# Side-chain swaps in an antibody Fv against a DUF6036 protein

The target was a DUF6036 domain-containing protein from Micromonospora.

Target sequence: MLPDGWRDRLVLVESDNTQPGRGYALDPHDCVVSKLVAGREKDTKFADALLRAGLVKPGVVAERIELLVDLHPLVMKRLRDWIAAYQPGPDVS

Starting Fv, numbered sequentially along each chain: VH: QVQLVQSGAEVKKPGASVKVSCKASGYTFTYHRIHWVRQAPGQGLEWMGYILPEGDITKYNEKFRGKATMTSDTSASTAYMELSSLRSDDTAVYYCARQNISTGTFDYWGQGTTVTVSS VL: DIVMTQSPSTLSASVGDRVTITCKASQDIFIELAWYQQKPGKAPKLLISDTTTLQSGVPSRFSGSGSGTEFTLTISSLQPDDFATYFCQQNVNRTSTFGQGTKLEIK

Structure prediction before any mutation:
């Protein structure tokens, strides 16, 4: 599942190498949230990797989790707890 | 330790504007929503809206849309709430509060800012 | 919008009494209900999150129960420090609604 409004957050992928084949990619925060919803080990490792790399921000991920609709409250709680417990890379103790 | 410190009391005339500040410390300012809550004299708590400082993402209670403007300055770890076109019924204590990400509760509150609007 | 209705609006009690405050939601909010205590001239203080979970430092005489639309705050043996106004709160759909408050007064 994707956070509500995800279509309005699509990112145009365009360069000299992609013309005329311009395309749209999912916003990285919406992508991370969809992976956390899936919840497989590979999905949480993907989310962790993007957070560690600074490509997504924990506060924005938490905001996007709240845009999920029609999920069981216990699933929502799992997601909130996951991002609330997240600690950035080795620069943070 | 988490702390929210608000700006001092304000006395304003009808039609003026006021900007209340809320300086945060003891946590990563950009990770948490800051909510604004008002309390008129002798009344209950009324939610006004929030800002997420990372990206300046806001959501307003529709009652306050166009009346309140919420902003933040991440370099100063400070959230702001501005009230425009003040009226006497805007007289209240205004609180900022941090939202706990896991529970959604307001676990830390500022001390409150009294705004008095009188002619 | 979800309306939160507290009862009673005012409660008179004596030290040592068991008191109960009820909060009703206009829609099912599962267990996502908080309780706050507020003393005159002070900011609200979080007591309970997720219906039953006491915040650190909150005395065990405070307890919460309920789910769905009906929730209860109980103080098992009232102490002098407990005379205050109590608010319930919900935070569904990135909004927040407080109950109107219950003033707990010394009898």
């Amino acid at each position: 599942m994707l956070p509500d409004g995800w279509r309005d957050r699509l990112v145009l992928v365009e360069s000299d190498n992609t013309q005329p084949g311009r395309g749209y990619a999912l916003d990285p925060h919406d992508c991370v949230v969809s992976k956390l919803v899936a919840g497989r080990e590979k999905d949480t490792k993907f989310a962790d990797a993007l957070l560690r790399a600074g490509l997504v921000k924990p506060g924005v991920v938490a905001e996007r989790i709240e845009l999920l609709v029609d999920l069981h409250p216990l699933v929502m709680k799992r997601l909130r707890d996951w991002i609330a417990a997240y600690q950035p890379g080795p620069d943070v103790s | 330790q988490v702390q929210l410190v608000q700006s001092g009391a304000e006395v304003k005339k009808p039609g003026a504007s006021v900007k209340v500040s809320c300086k945060a410390s003891g946590y990563t300012f950009t990770y948490h929503r800051i909510h604004w809550v008002r309390q008129a004299p002798g009344q209950g708590l009324e939610w006004m809206g929030y800002i997420l400082p990372e990206g300046d993402i806001t959501k307003y209670n529709e009652k306050f849309r166009g009346k309140a403007t919420m902003t933040s300055d991440t370099s100063a770890s400070t959230a702001y709430m501005e009230l425009s076109s003040l009226r006497s019924d805007d007289t209240a204590v205004y609180y900022c509060a941090r939202q706990n990400i896991s529970t959604g509760t307001f676990d830390y509150w500022g001390q409150g800012t009294t705004v008095t609007v009188s002619s | 919008d979800i309306v939160m209705t507290q009862s009673p609006s005012t409660l008179s009690a004596s030290v040592g009494d068991r008191v109960t405050i009820t909060c009703k939601a206009s829609q099912d909010i599962f267990i996502e209900l908080a309780w706050y205590q507020q003393k005159p001239g002070k900011a609200p203080k979080l007591l309970i999150s997720d219906t039953t979970t006491l915040q650190s430092g909150v005395p065990s005489r405070f307890s919460g129960s309920g789910s769905g639309t009906e929730f209860t705050l109980t103080i098992s043996s009232l102490q002098p420090d407990d005379f205050a106004t109590y608010f319930c709160q919900q935070n569904v759909n990135r909004t927040s609604t407080f109950g109107q408050g219950t003033k707990l007064e010394i009898k």

All structures and effects on binding were computed rather than measured, and may be mistaken.

## Heavy G104R and light T51A

Neither heavy Gly104 nor light Thr51 had a steady contact with the target. The double mutant ranked far better and became the template. Heavy Arg104 formed a salt bridge with target Glu66 and lay against target Arg80 despite their like charges, while heavy Ser102 lost its hydrogen bonds to target Lys77. Light Ala51 made no lasting contact, so the arginine was the likelier contributor, although neither swap was tried alone.

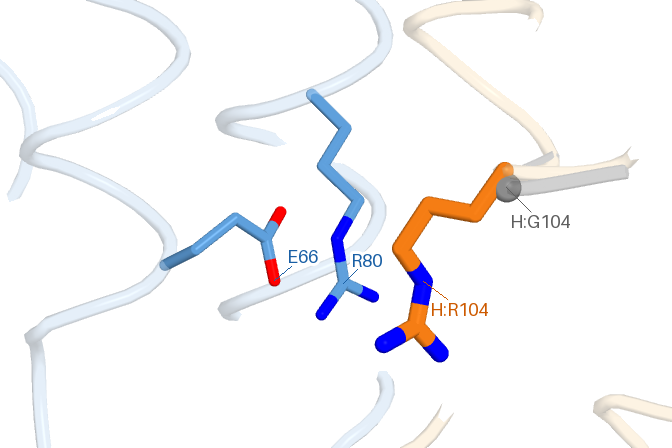
Heavy G104R beside target Glu66 and Arg80, with the old side chain gray, the new one orange and target residues blue. These views use one predicted model apiece and draw its polar contacts as dashes; some don't hold up in repeat predictions, and the text doesn't count them.

## Heavy E54K

Heavy Glu54, in CDR-H2, rested against target Lys57 and Val60. Reversing its charge was predicted to impair binding severely. The mutant could not be placed reliably on the target, perhaps because the new lysine repelled Lys57.

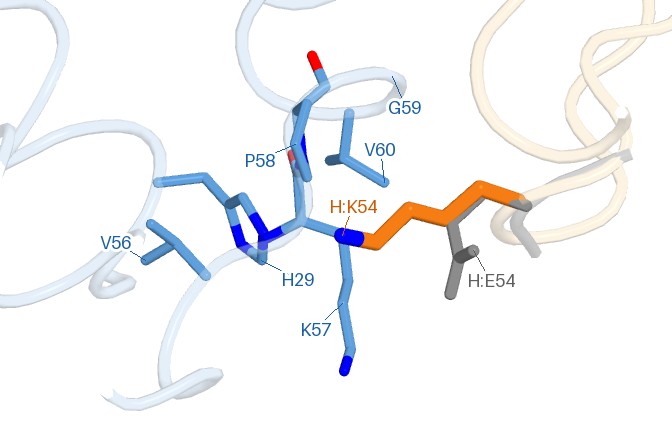
Heavy E54K laid onto the template's pose, near target Lys57 and Val60.

## Heavy Y31F and I101L

Heavy Tyr31 touched target Pro58, and heavy Ile101 touched target Ala84. With both swapped, the mutant ranked about level with the template, which was kept. Phe31 reached target Pro88 as well as Pro58, and Leu101 still covered Ala84, but heavy Leu52 lost contact with target Glu63. Gains and losses may have cancelled.

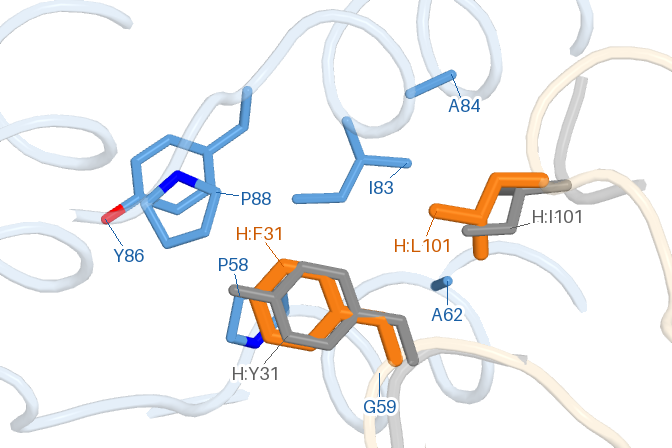
Heavy Y31F and I101L with target Pro58, Ala84 and Pro88.

## Heavy L52T and light R94W

Heavy Leu52 lay over target Gly59 and Glu63. Light Arg94 formed a salt bridge with that glutamate and leaned on target Glu66 and Leu67. The mutant came out far behind in the prediction, with no dependable pose. A smaller nonpolar surface at heavy 52, or a bulky neutral ring facing the acidic patch, could each have been responsible.

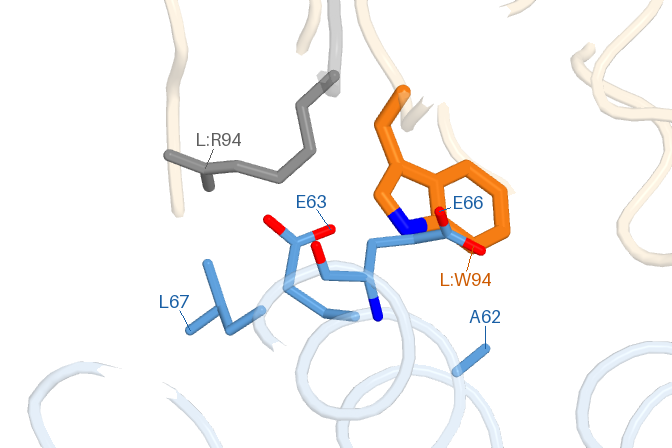
Light R94W laid onto the template's pose, near target Glu63, Glu66 and Leu67.

## Heavy Y31T

This swap removed the ring of heavy Tyr31, the CDR-H1 residue against target Pro58. The predicted effect was neutral, and the template stayed. Thr31 kept the proline contact, and heavy Glu54 gained a hydrogen bond to the backbone of target Gly59. A small side chain apparently served about as well as tyrosine.

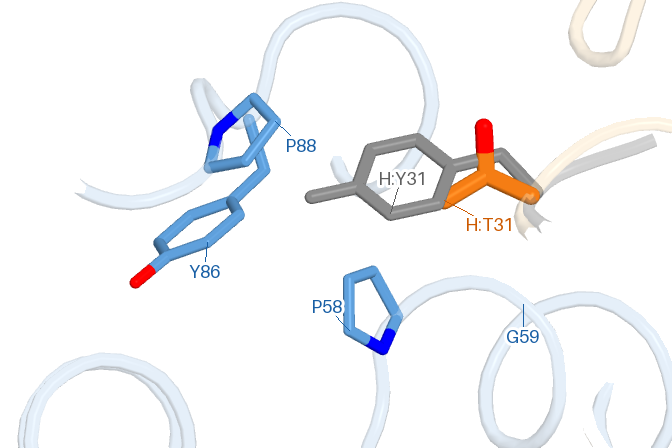
Heavy Y31T beside target Pro58 and Gly59.

## Heavy R104E

Heavy Arg104, in CDR-H3, paired with target Glu66 and lay along target Arg80. Glutamate in its place had a strongly negative predicted effect. No trustworthy pose emerged, but the swap plausibly turned attraction to Glu66 into repulsion, for which nearby Arg80 did not compensate.

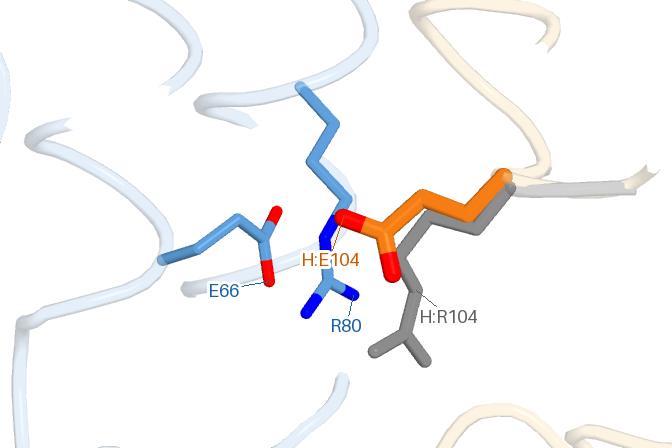
Heavy R104E laid onto the template's pose, with target Glu66 and Arg80.

## Light R94L

From CDR-L3, light Arg94 bridged to target Glu63 and touched target Glu66 and Leu67. The leucine mutant ranked worse. Leu94 retained only the Glu66 contact, although heavy Glu54 gained a hydrogen bond to the target Gly59 backbone. Leucine probably lacked both the charge and the reach for this site.

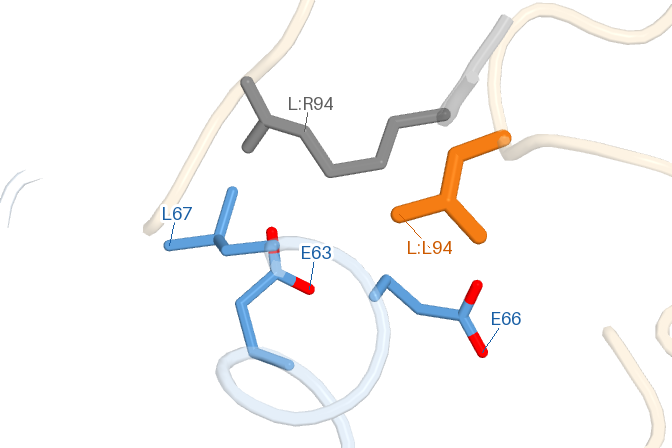
Light R94L facing target Glu63, Glu66 and Leu67.

## Heavy R104K

Lysine replaced heavy Arg104 beside target Glu66 and Arg80, preserving the charge. The swap was predicted to impair binding. Lys104 made the same kinds of contact, and the backbone of heavy Ser102 regained a hydrogen bond to target Lys77, so the contacts did not explain the decline.

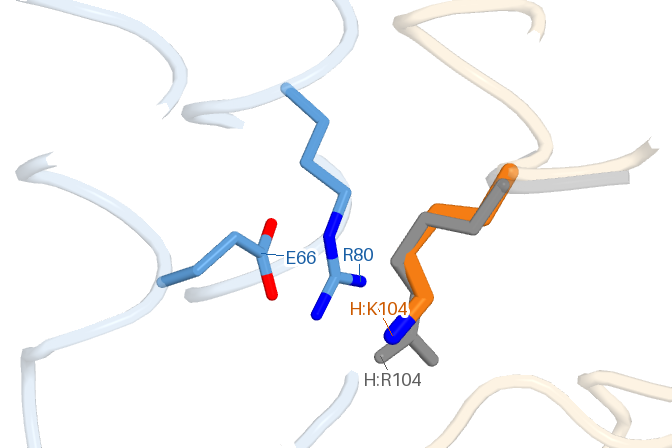
Heavy R104K beside target Glu66 and Arg80.

## Heavy Y31F

Heavy Tyr31, against target Pro58, lost only its hydroxyl. This mutant came out ahead in the prediction and became the template. Phe31 contacted target Pro58, Gly59 and Ile83, suggesting that the plain ring settled more fully into this nonpolar patch. The result also implied that heavy I101L had offset the benefit in the earlier pairing.

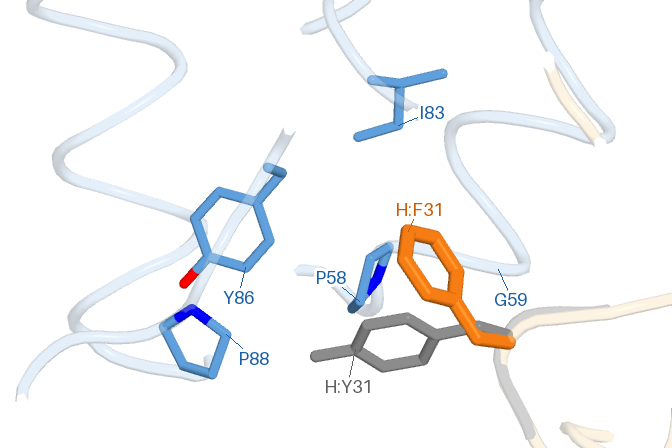
Heavy Y31F among target Pro58, Gly59 and Ile83.

## Heavy I57H and S102W

Heavy Ile57 touched target Glu63, and heavy Ser102 hydrogen-bonded to target Asp81. Together the swaps ranked far worse, and the binding geometry was uncertain. Tryptophan may have been too large for the serine's place, but its effect could not be separated from that of the histidine.

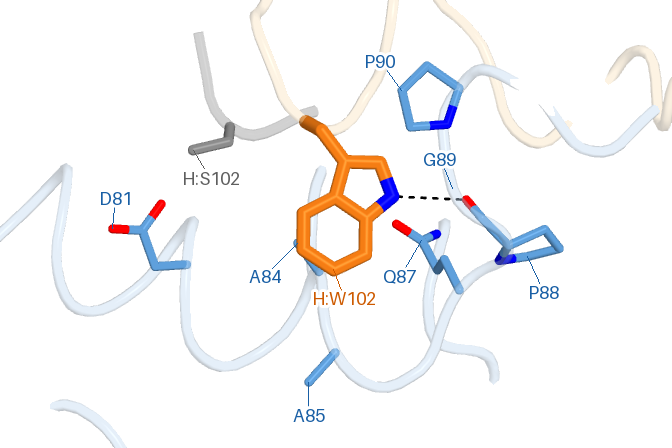
Heavy S102W near target Asp81, Ala84 and Gln87.

## Heavy S102H

Here heavy Ser102, the partner of target Asp81, was swapped alone. The predicted effect was strongly negative. His102 lost the hydrogen bond and touched target Val92. The pose shifted, carrying heavy Phe31 from its nonpolar patch to target Gln87 and Pro88. The small serine therefore seemed to help hold the wider interface in register.

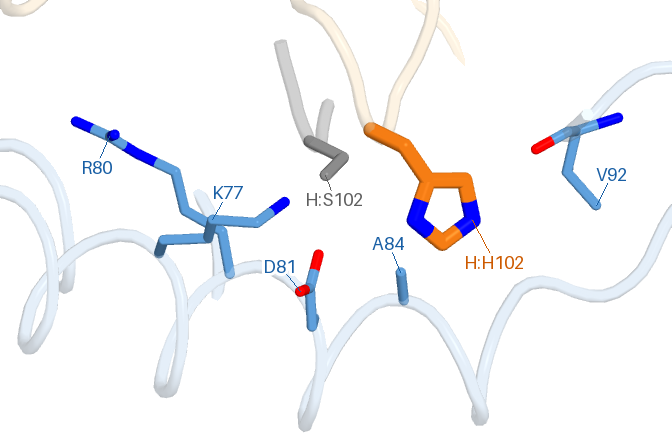
Heavy S102H with target Asp81, Ala84 and Val92.

## Heavy S102N and R104Y

In this template, heavy Ser102 bonded to target Asp81, while heavy Arg104 lay against target Arg80 without a steady bridge to Glu66. The double mutant fell far behind in the prediction. Tyr104 hydrogen-bonded to Glu66, but Asn102 only grazed target Lys77, Asp81 and Ala84. The pose shifted and heavy Phe31 again left its patch, a resemblance to S102H that suggested, without proving, a cost from losing serine.

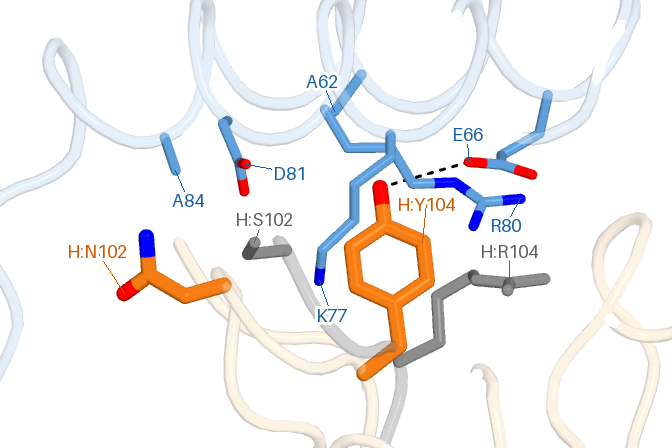
Heavy R104Y and S102N near target Glu66, Arg80 and Asp81.

## Heavy F31I, S102Q and R104E

Heavy Phe31 covered target Pro58, Gly59 and Ile83, while heavy Ser102 and Arg104 met target Asp81 and Arg80, respectively. Swapping all three was predicted to impair binding greatly, and left no reliable pose. Glutamate at heavy 104 had been very costly alone, so little could be inferred about the other two swaps.

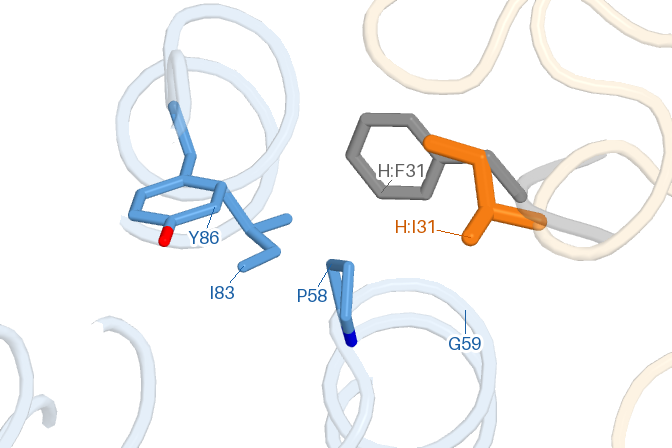
Heavy F31I laid onto the template's pose, near target Pro58, Gly59 and Ile83.

## Heavy I101V and R104K with light V92Y

Heavy Ile101 and Arg104 touched target Ala84 and Arg80, respectively, whereas light Val92 had no steady partner. The mutant ranked worse. Heavy Val101 kept the Ala84 contact, heavy Lys104 bridged to target Glu66, and light Tyr92 merely brushed Arg80. The contacts offered no clear cause, though the result echoed that of R104K alone.

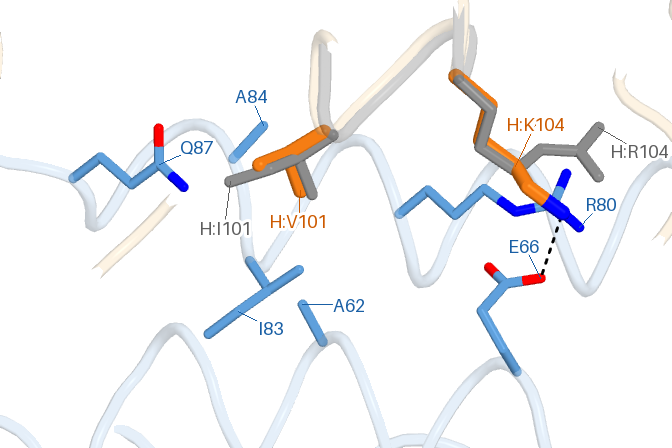
Heavy I101V and R104K with target Glu66, Arg80 and Ala84.

## Heavy Y50K, Q99D and R104K

Heavy Tyr50 touched and hydrogen-bonded to target Glu63, heavy Gln99 had no steady target contact, and heavy Arg104 lay against target Arg80. The predicted effect of the three swaps was positive, and the mutant became the template.

Lys104 bridged to target Glu66, but neither Lys50 nor Asp99 held a target contact. Heavy Arg33 gained packing against Glu63, and the heavy Ser102 backbone bonded to Arg80. Meanwhile heavy Ile57 left Glu63, and light Glu32 and Arg94 lost their respective salt bridges to Arg80 and Glu63. These exchanges did not readily explain the gain. Since R104K alone had ranked worse, one or both of its companions probably helped indirectly, perhaps by shaping the loops.

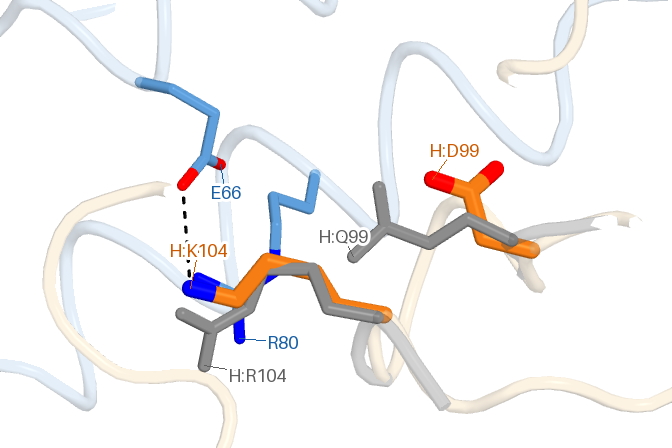
Heavy R104K and Q99D with target Glu66 and Arg80.

## Heavy S102K

Heavy Ser102 now hydrogen-bonded to target Asp81 and, through its backbone, to target Arg80. The lysine mutant came out behind in the prediction. Lys102 lost both bonds and rested on target Ala84, although light Glu32 recovered its bridge to Arg80. Despite its complementary charge, lysine was presumably too long to engage Asp81.

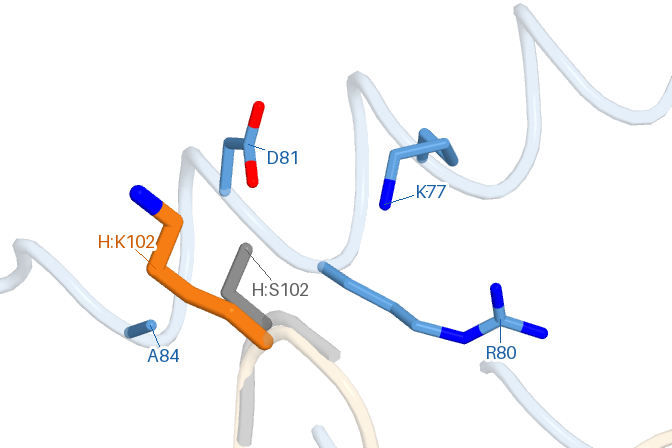
Heavy S102K near target Arg80, Asp81 and Ala84.

## What the predictions favored

The best design carried heavy Y31F, Y50K, Q99D and G104K with light T51A, and ranked far better than the start. Its interface was modelled with confidence.

Final sequences: VH: QVQLVQSGAEVKKPGASVKVSCKASGYTFTFHRIHWVRQAPGQGLEWMGKILPEGDITKYNEKFRGKATMTSDTSASTAYMELSSLRSDDTAVYYCARDNISTKTFDYWGQGTTVTVSS VL: DIVMTQSPSTLSASVGDRVTITCKASQDIFIELAWYQQKPGKAPKLLISDATTLQSGVPSRFSGSGSGTEFTLTISSLQPDDFATYFCQQNVNRTSTFGQGTKLEIK

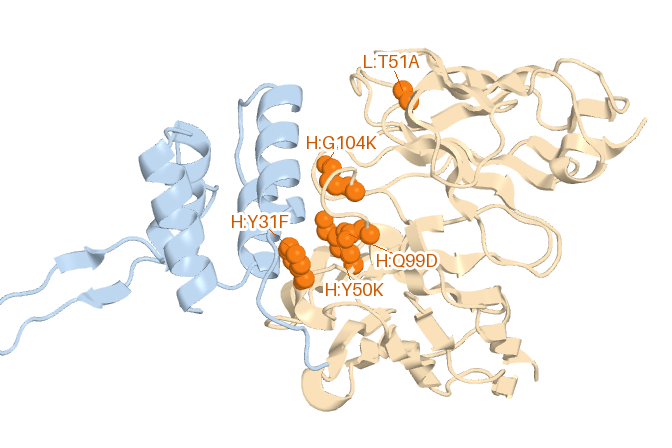
The final complex, with the target pale blue, the binder pale orange and side chains that differ from the start as orange spheres.

The predictions favored positive side chains facing target Glu63 and Glu66, supplied by heavy Arg33, light Arg94 and a basic residue at heavy 104. Arginine was preferred at 104 in the direct comparison, and lysine came out ahead only alongside heavy Lys50 and Asp99. Phenylalanine at heavy 31 best suited the patch around target Pro58 and Ile83, while heavy 102 called for a small serine that could hydrogen-bond to target Asp81. Heavy Leu52 and Ile101 added nonpolar contacts. Light Phe30 on target Pro73 and Leu74, and light Asp50 opposite target Lys77, also took part but were never varied.

The predictions disfavored lysine at heavy 54 beside target Lys57, glutamate at heavy 104, and a nonpolar replacement for light Arg94. Every mutant with a larger residue at heavy 102 also ranked worse, even when its charge complemented the target's.